Student: Which surface does this nanobody cover on its target, a DUF4440 domain-containing protein from Actinomycetes?

Target sequence: MRENDEVGQVLELERQLQRAETRRDRSRLVALLADDFVEIGASGVVWTKQSILELLGGESTADGIIEVHDLSGRILDVGVVLVQWTSRRSGRRARRSSIWRRTSDGWELVHHQGTPVVDGPPDRTG

Starting nanobody: EVQLVESGGGLVRAGGSLRLSCAASLRFVSLSHLYMGWFRQDPGKEREFVAAINGIDGSTSYPDSVKGRFTISKDNARNAVYLQMNNLKPEDTAVYYCAVRALLDLDDGEYRYWGQGTQVTVSS

In silico complex, binder last:
């Protein structure tokens, strides 16, 4: 029971991070990202909480939709959830993993990593 | 907050050259976090892609209309992006904009930061 509730909560938070309104909300991003947050992008570039906030806090029209496919989660330990999914945007796919950690007020994202699916030109879709 | 400031525009005779500069104000990111581009626009028309450079590997992209005449480059130490424009034609007259987008997997692939633009006028 509690495990299903926690995974469900974390999966919803992962979906929220893909939404433009969340990305425009700096205070929401500050709350959701752990201070030690790291992202390793599909390009190999490493992002920290500060570098994310510098770029994602800017004006955005939220053009295009990041599709979330095969979203699943599992508990790795008390208060630690692994999330996995596949993103699709403009013909490009990437496999994603995230690690969420429980806090006194909810959950925070500690790690995100994307691995591009290398299957041809970016505009090819399956 | 990322801010972009273009400079180097002006009036030039056909066949001439100009070099545009774009200075980026960055704190926690570097040009290696960015995909950077130049766009141009005449009043009342759609914005036209002119050049792009990948901040990680330096690969570049150009439309046929400027290929061979325009060169995009970057200077990581100065957080600057350049557009060298050679053999200019009256058709190149436009306001030129520098723009960046993040090389971030969660990014939607759209340029989110734009400069105010610099006017380039090519007289016949």
């Amino acid at each position: 029971m509690r495990e299903n509730d926690e995974v469900g909560q974390v999966l919803e938070l992962e979906r929220q991070l893909q939404r433009a309104e969340t990305r425009r909300d700096r205070s929401r991003l500050v709350a959701l990202l752990a201070d030690d947050f790291v992202e390793i992008g599909a390009s190999g570039v490493v992002w920290t909480k500060q570098s994310i906030l510098e770029l994602l806090g800017g004006e955005s029209t939220a053009d295009g939709i990041i599709e979330v496919h095969d979203l699943s989660g599992r508990i790795l330990d008390v208060g630690v959830v692994l999330v996995q999914w596949t993103s699709r945007r403009s013909g490009r796919r990437a496999r994603r993993s995230s690690i969420w950690r429980r806090t006194s007020d909810g959950w925070e994202l500690v790690h995100h990593q994307g691995t591009p699916v290398v299957d041809g030109p970016p505009d090819r879709t399956g | 907050e990322v801010q972009l400031v273009e400079s180097g525009g002006g009036l030039v005779r056909a066949g001439g050259s100009l070099r545009l500069s774009c200075a980026a104000s960055l704190r926690f990111v570097s040009l290696s976090h960015l995909y950077m581009g130049w766009f141009r626009q005449d009043p009342g028309k759609e914005r036209e892609f002119v050049a792009a450079i990948n901040g990680i590997d330096g690969s570049t992209s150009y439309p046929d209309s400027v290929k061979g005449r325009f060169t995009i480059s970057k200077d990581n130490a100065r957080n600057a992006v350049y557009l060298q424009m050679n053999n200019l034609k009256p058709e190149d007259t436009a306001v030129y904009y520098c723009a960046v987008r993040a090389l971030l997997d969660l990014d939607d692939g759209e340029y989110r930061y734009w400069g105010q633009g610099t006017q380039v006028t090519v007289s016949s």

Tutor: It covers a helix and the neighboring strands. CDR1 lies against the target's Val45, Trp47 and the helical stretch from Gln50 to Leu55, while CDR3 runs from Leu55 toward Arg89 and Arg96. Numbering is sequential along each chain, not an antibody scheme. Every structure and outcome here is computed rather than measured.

Student: With the starting design as the reference, what does Ser32→Gly do?

Tutor: Computed binding stays about level, so the reference stands. This CDR1 serine only grazes the target's Val45, and glycine makes no lasting contact. Other contacts rearrange, but the side chain itself seems dispensable.

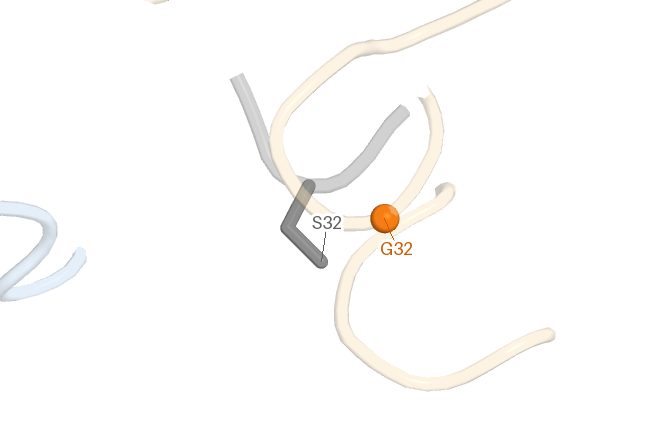
Ser32→Gly, with the old side chain gray and the new orange; target residues, blue in these close-ups, are too distant to appear. Throughout, dashed lines are the polar contacts of just the one model drawn; the text follows the consensus of the predictions, so the two can differ.

Student: What about Leu34→Phe, also in CDR1?

Tutor: Computed binding goes down sharply. Leucine rests against the target's Leu55, whereas the phenylalanine variant has no reliable placement. Both are hydrophobic, so the ring's size or shape may be the problem.

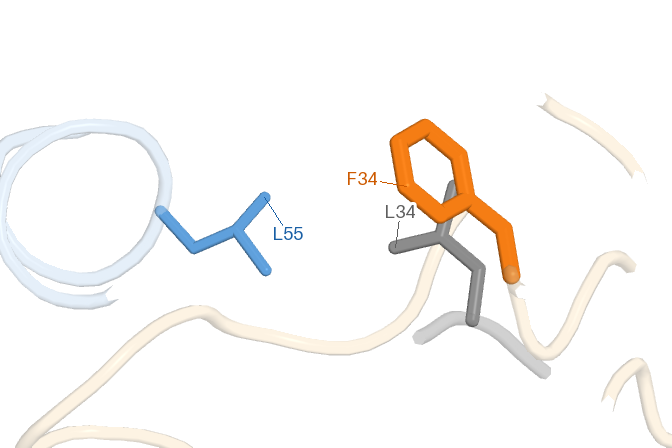
Leu34→Phe beside target Leu55, overlaid on the earlier pose.

Student: And Asp105→Ile in CDR3?

Tutor: That sends computed binding down. Aspartate sits near the like-charged target Glu39, but it also nestles against Gly41, Ala42 and Arg96 and hydrogen-bonds to Ala42's backbone. With isoleucine the pose is uncertain. Removing a possible repulsion apparently does not repay losing a polar group beside an arginine.

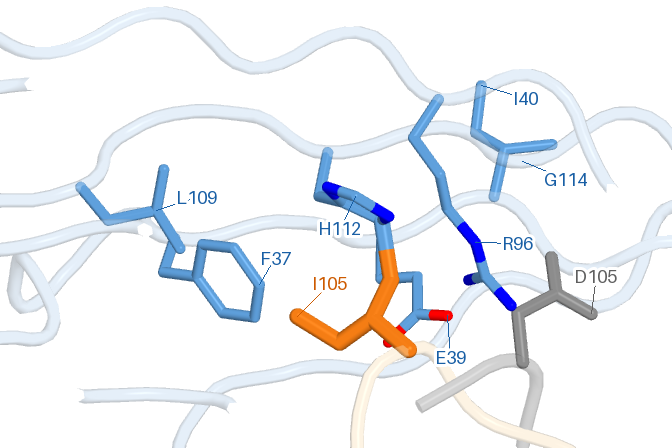
Asp105→Ile among target residues including Glu39, Ile40 and Arg96.

Student: How does Phe28→Asn fare?

Tutor: There is a large drop in computed binding. This CDR1 ring lies on Gln50 and Ser51 of the target helix, while its backbone hydrogen-bonds to Glu54. Asparagine yields no dependable pose, perhaps because a small amide cannot cover that surface.

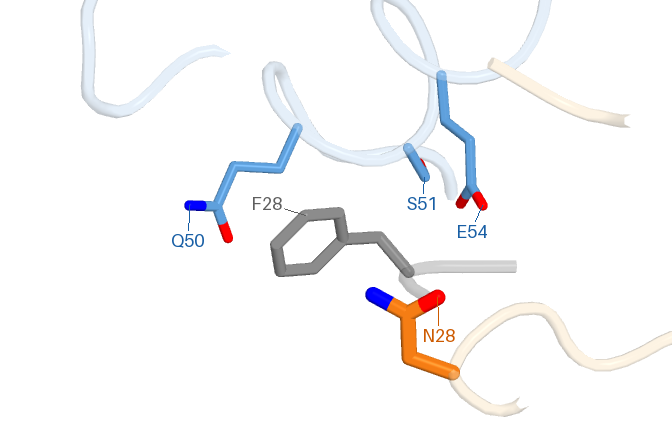
Phe28→Asn overlaid on the earlier pose, near target Gln50, Ser51 and Glu54.

Student: What happens with Gly109→Glu?

Tutor: Computed binding goes up, and this candidate becomes the reference. The CDR3 glycine hardly reaches the target's Arg92, but glutamate forms a salt bridge with it. That charge pairing plausibly outweighs the hydrogen bonds that the binder's Asp105 loses at the same time.

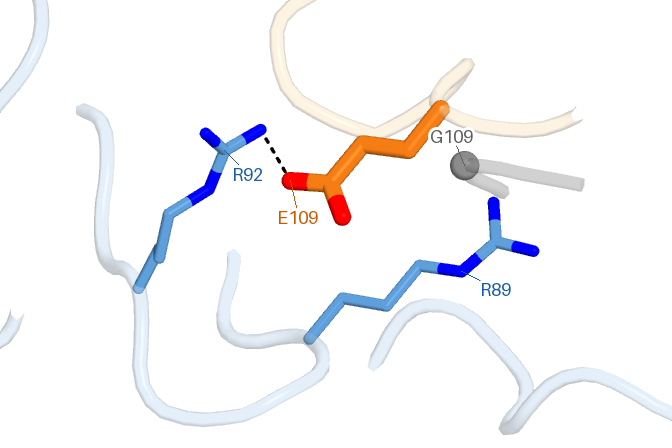
Gly109→Glu with target Arg89 and Arg92.

Student: Keeping that glutamate, what about Phe28→Leu?

Tutor: Computed binding falls steeply. The reference's ring covers the target's Gln50, Ser51 and Glu54, and with leucine the model cannot settle on a pose. Taken with asparagine, this suggests that hydrophobicity alone is insufficient and that a broad, flat face matters.

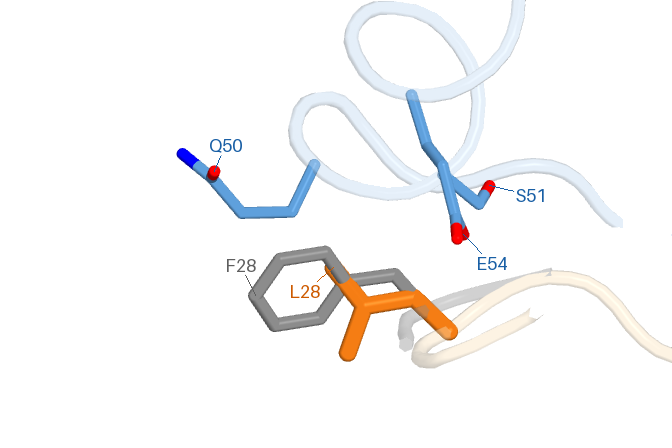
Phe28→Leu next to target Gln50, Ser51 and Glu54.

Student: What does Leu26→Arg do?

Tutor: It takes computed binding far down. This CDR1 leucine only brushes the target's Glu54. Arginine could in principle pair with that acid, yet no trustworthy pose emerges. So slight a contact does not explain the loss.

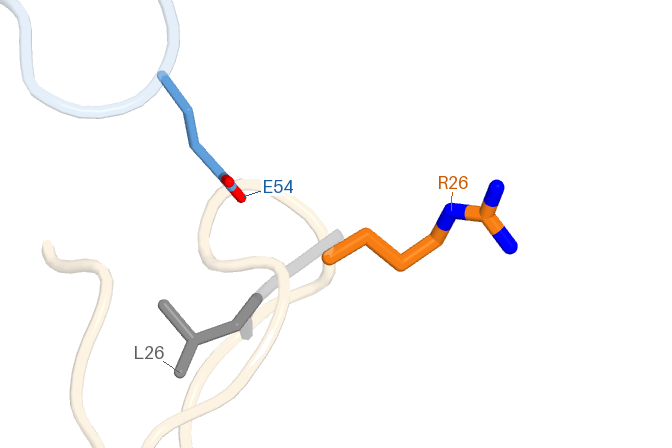
Leu26→Arg near target Glu54, overlaid on the earlier pose.

Student: And Phe28→Trp?

Tutor: Computed binding is essentially unchanged, and the reference keeps phenylalanine. Tryptophan covers the same three target residues and preserves the backbone hydrogen bond to Glu54. That fits a need for an aromatic face, with no evident reward for a larger one.

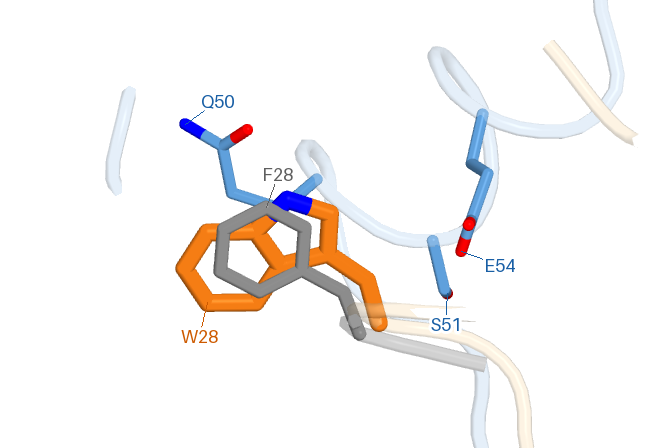
Phe28→Trp against target Gln50, Ser51 and Glu54.

Student: How about Asp108→Glu in CDR3?

Tutor: Up goes computed binding, making this the new reference. Aspartate scarcely meets the target's Arg89, whereas glutamate lies against it and forms a salt bridge with Arg96. The charge is the same, so the extra methylene probably supplies the reach. The gain comes even though the binder's Leu104 loses contact with the target's Glu39 and Ile52.

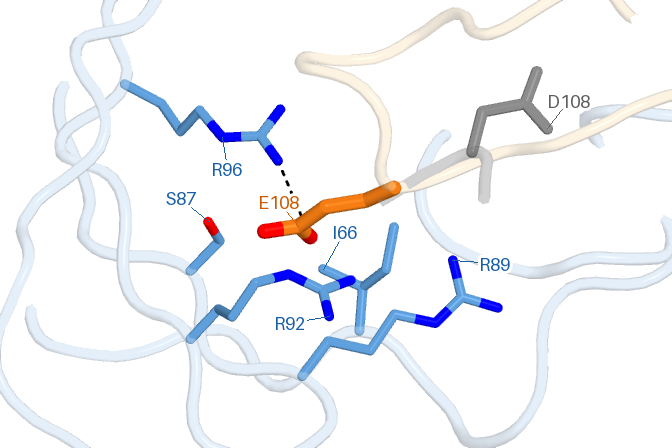
Asp108→Glu with target residues including Arg89, Arg92 and Arg96.

Student: With both glutamates in place, what does Phe28→Tyr give?

Tutor: About the same computed binding, so it is not carried forward. Tyrosine repeats phenylalanine's contacts with the target helix, and its hydroxyl adds no hydrogen bond there. The ring appears to be what counts.

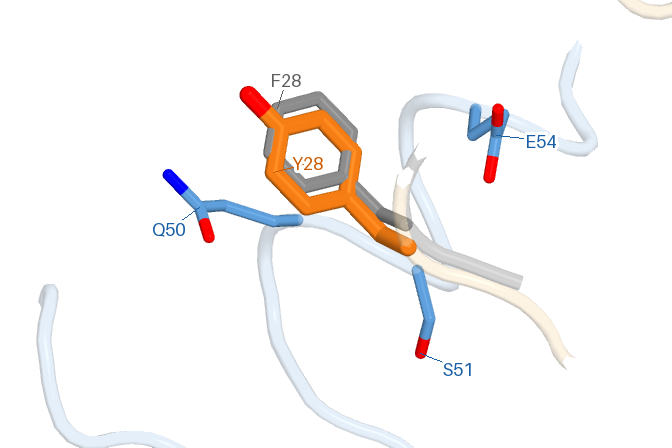
Phe28→Tyr alongside target Gln50, Ser51 and Glu54.

Student: What about Leu26→Tyr?

Tutor: Computed binding goes down a long way. Leucine's marginal contact with the target's Glu54 gives way to an unresolved pose, as with arginine. Both replacements are larger, so leucine may help shape CDR1, though the contacts cannot establish that.

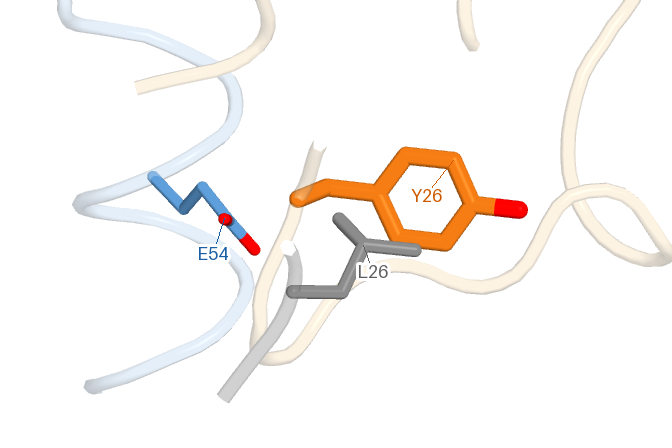
Leu26→Tyr near target Glu54.

Student: And Tyr113→Asp, at the end of CDR3?

Tutor: The result is a steep fall in computed binding. Tyrosine lies over the target's Leu55 and Gly58 and hydrogen-bonds to Leu55's backbone. The aspartate variant cannot be placed with confidence. It likely suffers from losing the ring and putting a charge against a nonpolar patch.

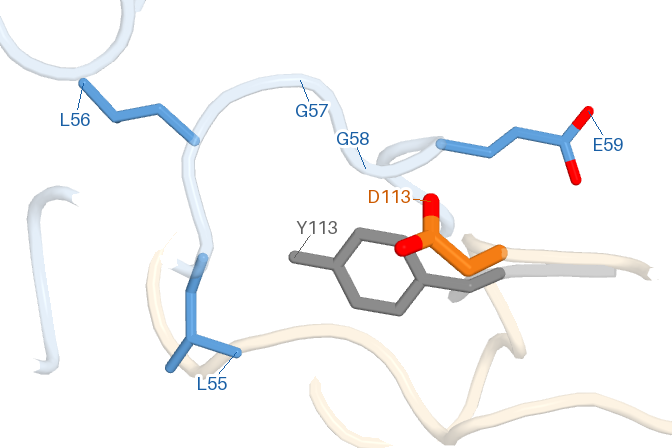
Tyr113→Asp overlaid on the earlier pose, beside target residues Leu55 through Glu59.

Student: What does its neighbor do with Arg112→Asp?

Tutor: Computed binding holds steady, and arginine stays. Either residue makes a backbone-to-backbone hydrogen bond with the target's Glu59, and aspartate also touches Thr61. A main-chain contact can survive a charge reversal, which may explain the tolerance.

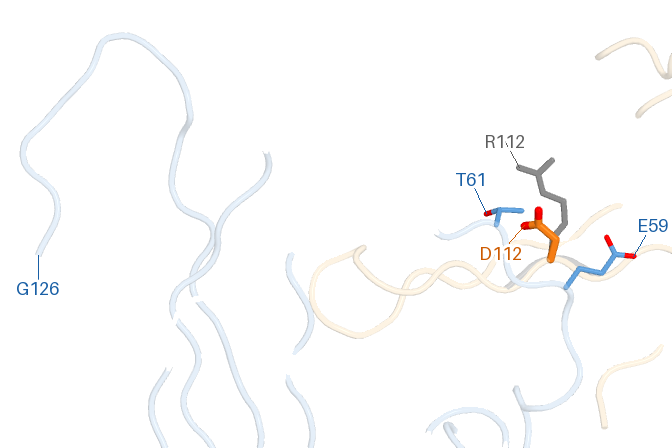
Arg112→Asp near target Glu59 and Thr61.

Student: How does Leu106→Val compare?

Tutor: It leaves computed binding about where it is, with no change of reference. Valine keeps this CDR3 leucine's contacts with the target's Ala42, Arg96 and Gly114, and adds Pro116. The binder's Asp107 also gains a salt bridge with Arg96, so additional contacts need not bring a predicted benefit.

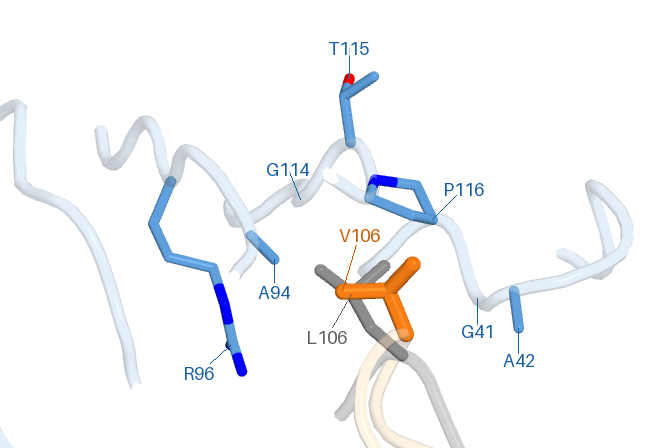
Leu106→Val among target residues including Ala42, Arg96, Gly114 and Pro116.

Student: What about Tyr111→Ser?

Tutor: Computed binding barely moves, so tyrosine remains. Its contact with the target's Gly58 is exchanged for a serine hydrogen bond to Leu55's backbone. The two may roughly balance, and this CDR3 position does not seem to require a ring.

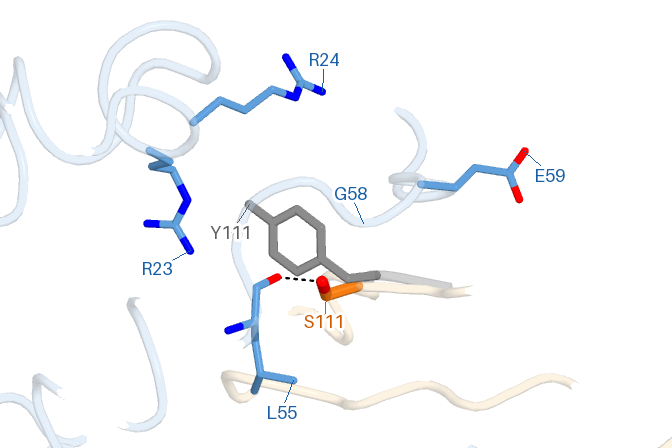
Tyr111→Ser with target residues including Leu55, Gly58 and Glu59.

Student: Back in CDR1, what does Val29→Gln do?

Tutor: Computed binding goes down heavily. Glutamine keeps valine's contacts with the target's Ser51, Glu54 and Leu55, even adding a hydrogen bond to Ser51's backbone. Elsewhere, among other shifts, the binder's His33 leaves the target's Trp47, and Asp105 loses a salt bridge with Arg96. A longer, polar side chain may fit poorly here and displace both loops.

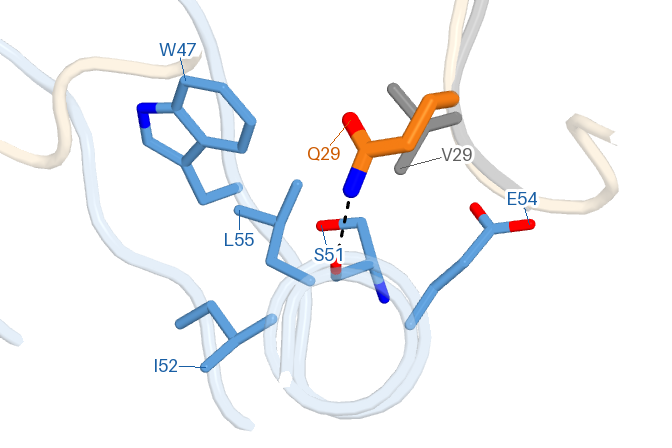
Val29→Gln amid target Trp47, Ser51, Ile52, Glu54 and Leu55.

Student: And Tyr113→Phe?

Tutor: Computed binding goes up, and the substitution joins the reference. Phenylalanine gives up the hydrogen bond to the target's Leu55 backbone, but keeps the packing against Leu55 and Gly58 and extends it to Gly57. Together with the aspartate result, this suggests the site favors a nonpolar ring, which can lie close to glycines because they have no side chains.

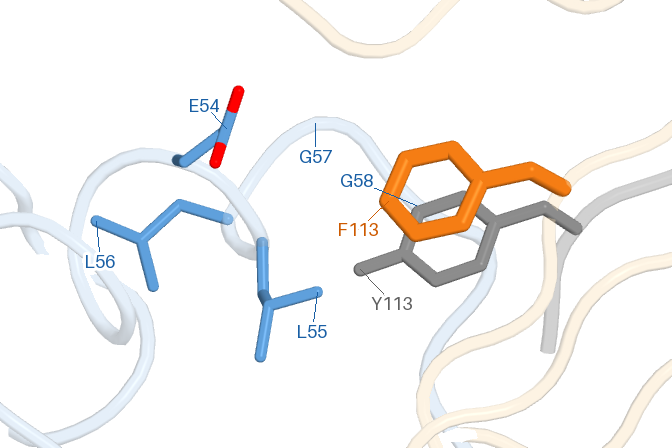
Tyr113→Phe against target residues Glu54 through Gly58.

Student: Which design comes out best overall?

Tutor: The one carrying Gly109→Glu + Asp108→Glu + Tyr113→Phe. Its computed binding is far above the start's, and its interface is confidently predicted.

Its sequence is: EVQLVESGGGLVRAGGSLRLSCAASLRFVSLSHLYMGWFRQDPGKEREFVAAINGIDGSTSYPDSVKGRFTISKDNARNAVYLQMNNLKPEDTAVYYCAVRALLDLDEEEYRFWGQGTQVTVSS

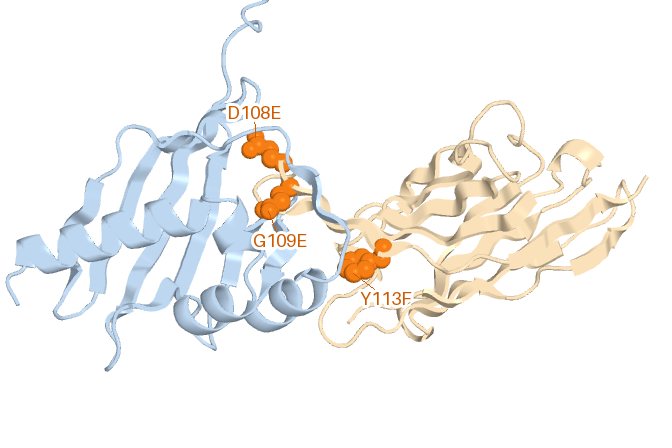
The final complex, target pale blue and binder pale orange, with the side chains that differ from the start as orange spheres.

Student: So what does this target want from a binder?

Tutor: The predictions favor two kinds of chemistry. Along the target's helix and the glycines after it, they favor well-fitted packing: an aromatic ring at binder position 28, compact valine at 29, leucine at 34 and phenylalanine at 113. CDR1's backbone also hydrogen-bonds to the target's Glu54.

Near the target's arginines, they favor acids: aspartate at 105 and glutamates at 108 and 109. In the final model, Asp105 pairs with Arg89 and Arg96, Glu108 with Arg89 and Arg92, and Glu109 with Arg23. Partners shift between models, so matching the region's charge looks more dependable than any single salt bridge.

Binder positions 32, 106, 111 and 112 tolerate the substitutions tried. The predictions argue against removing the ring at 28, enlarging Leu26 or Leu34, putting a long polar residue at 29, making 105 hydrophobic, or placing an acid at 113.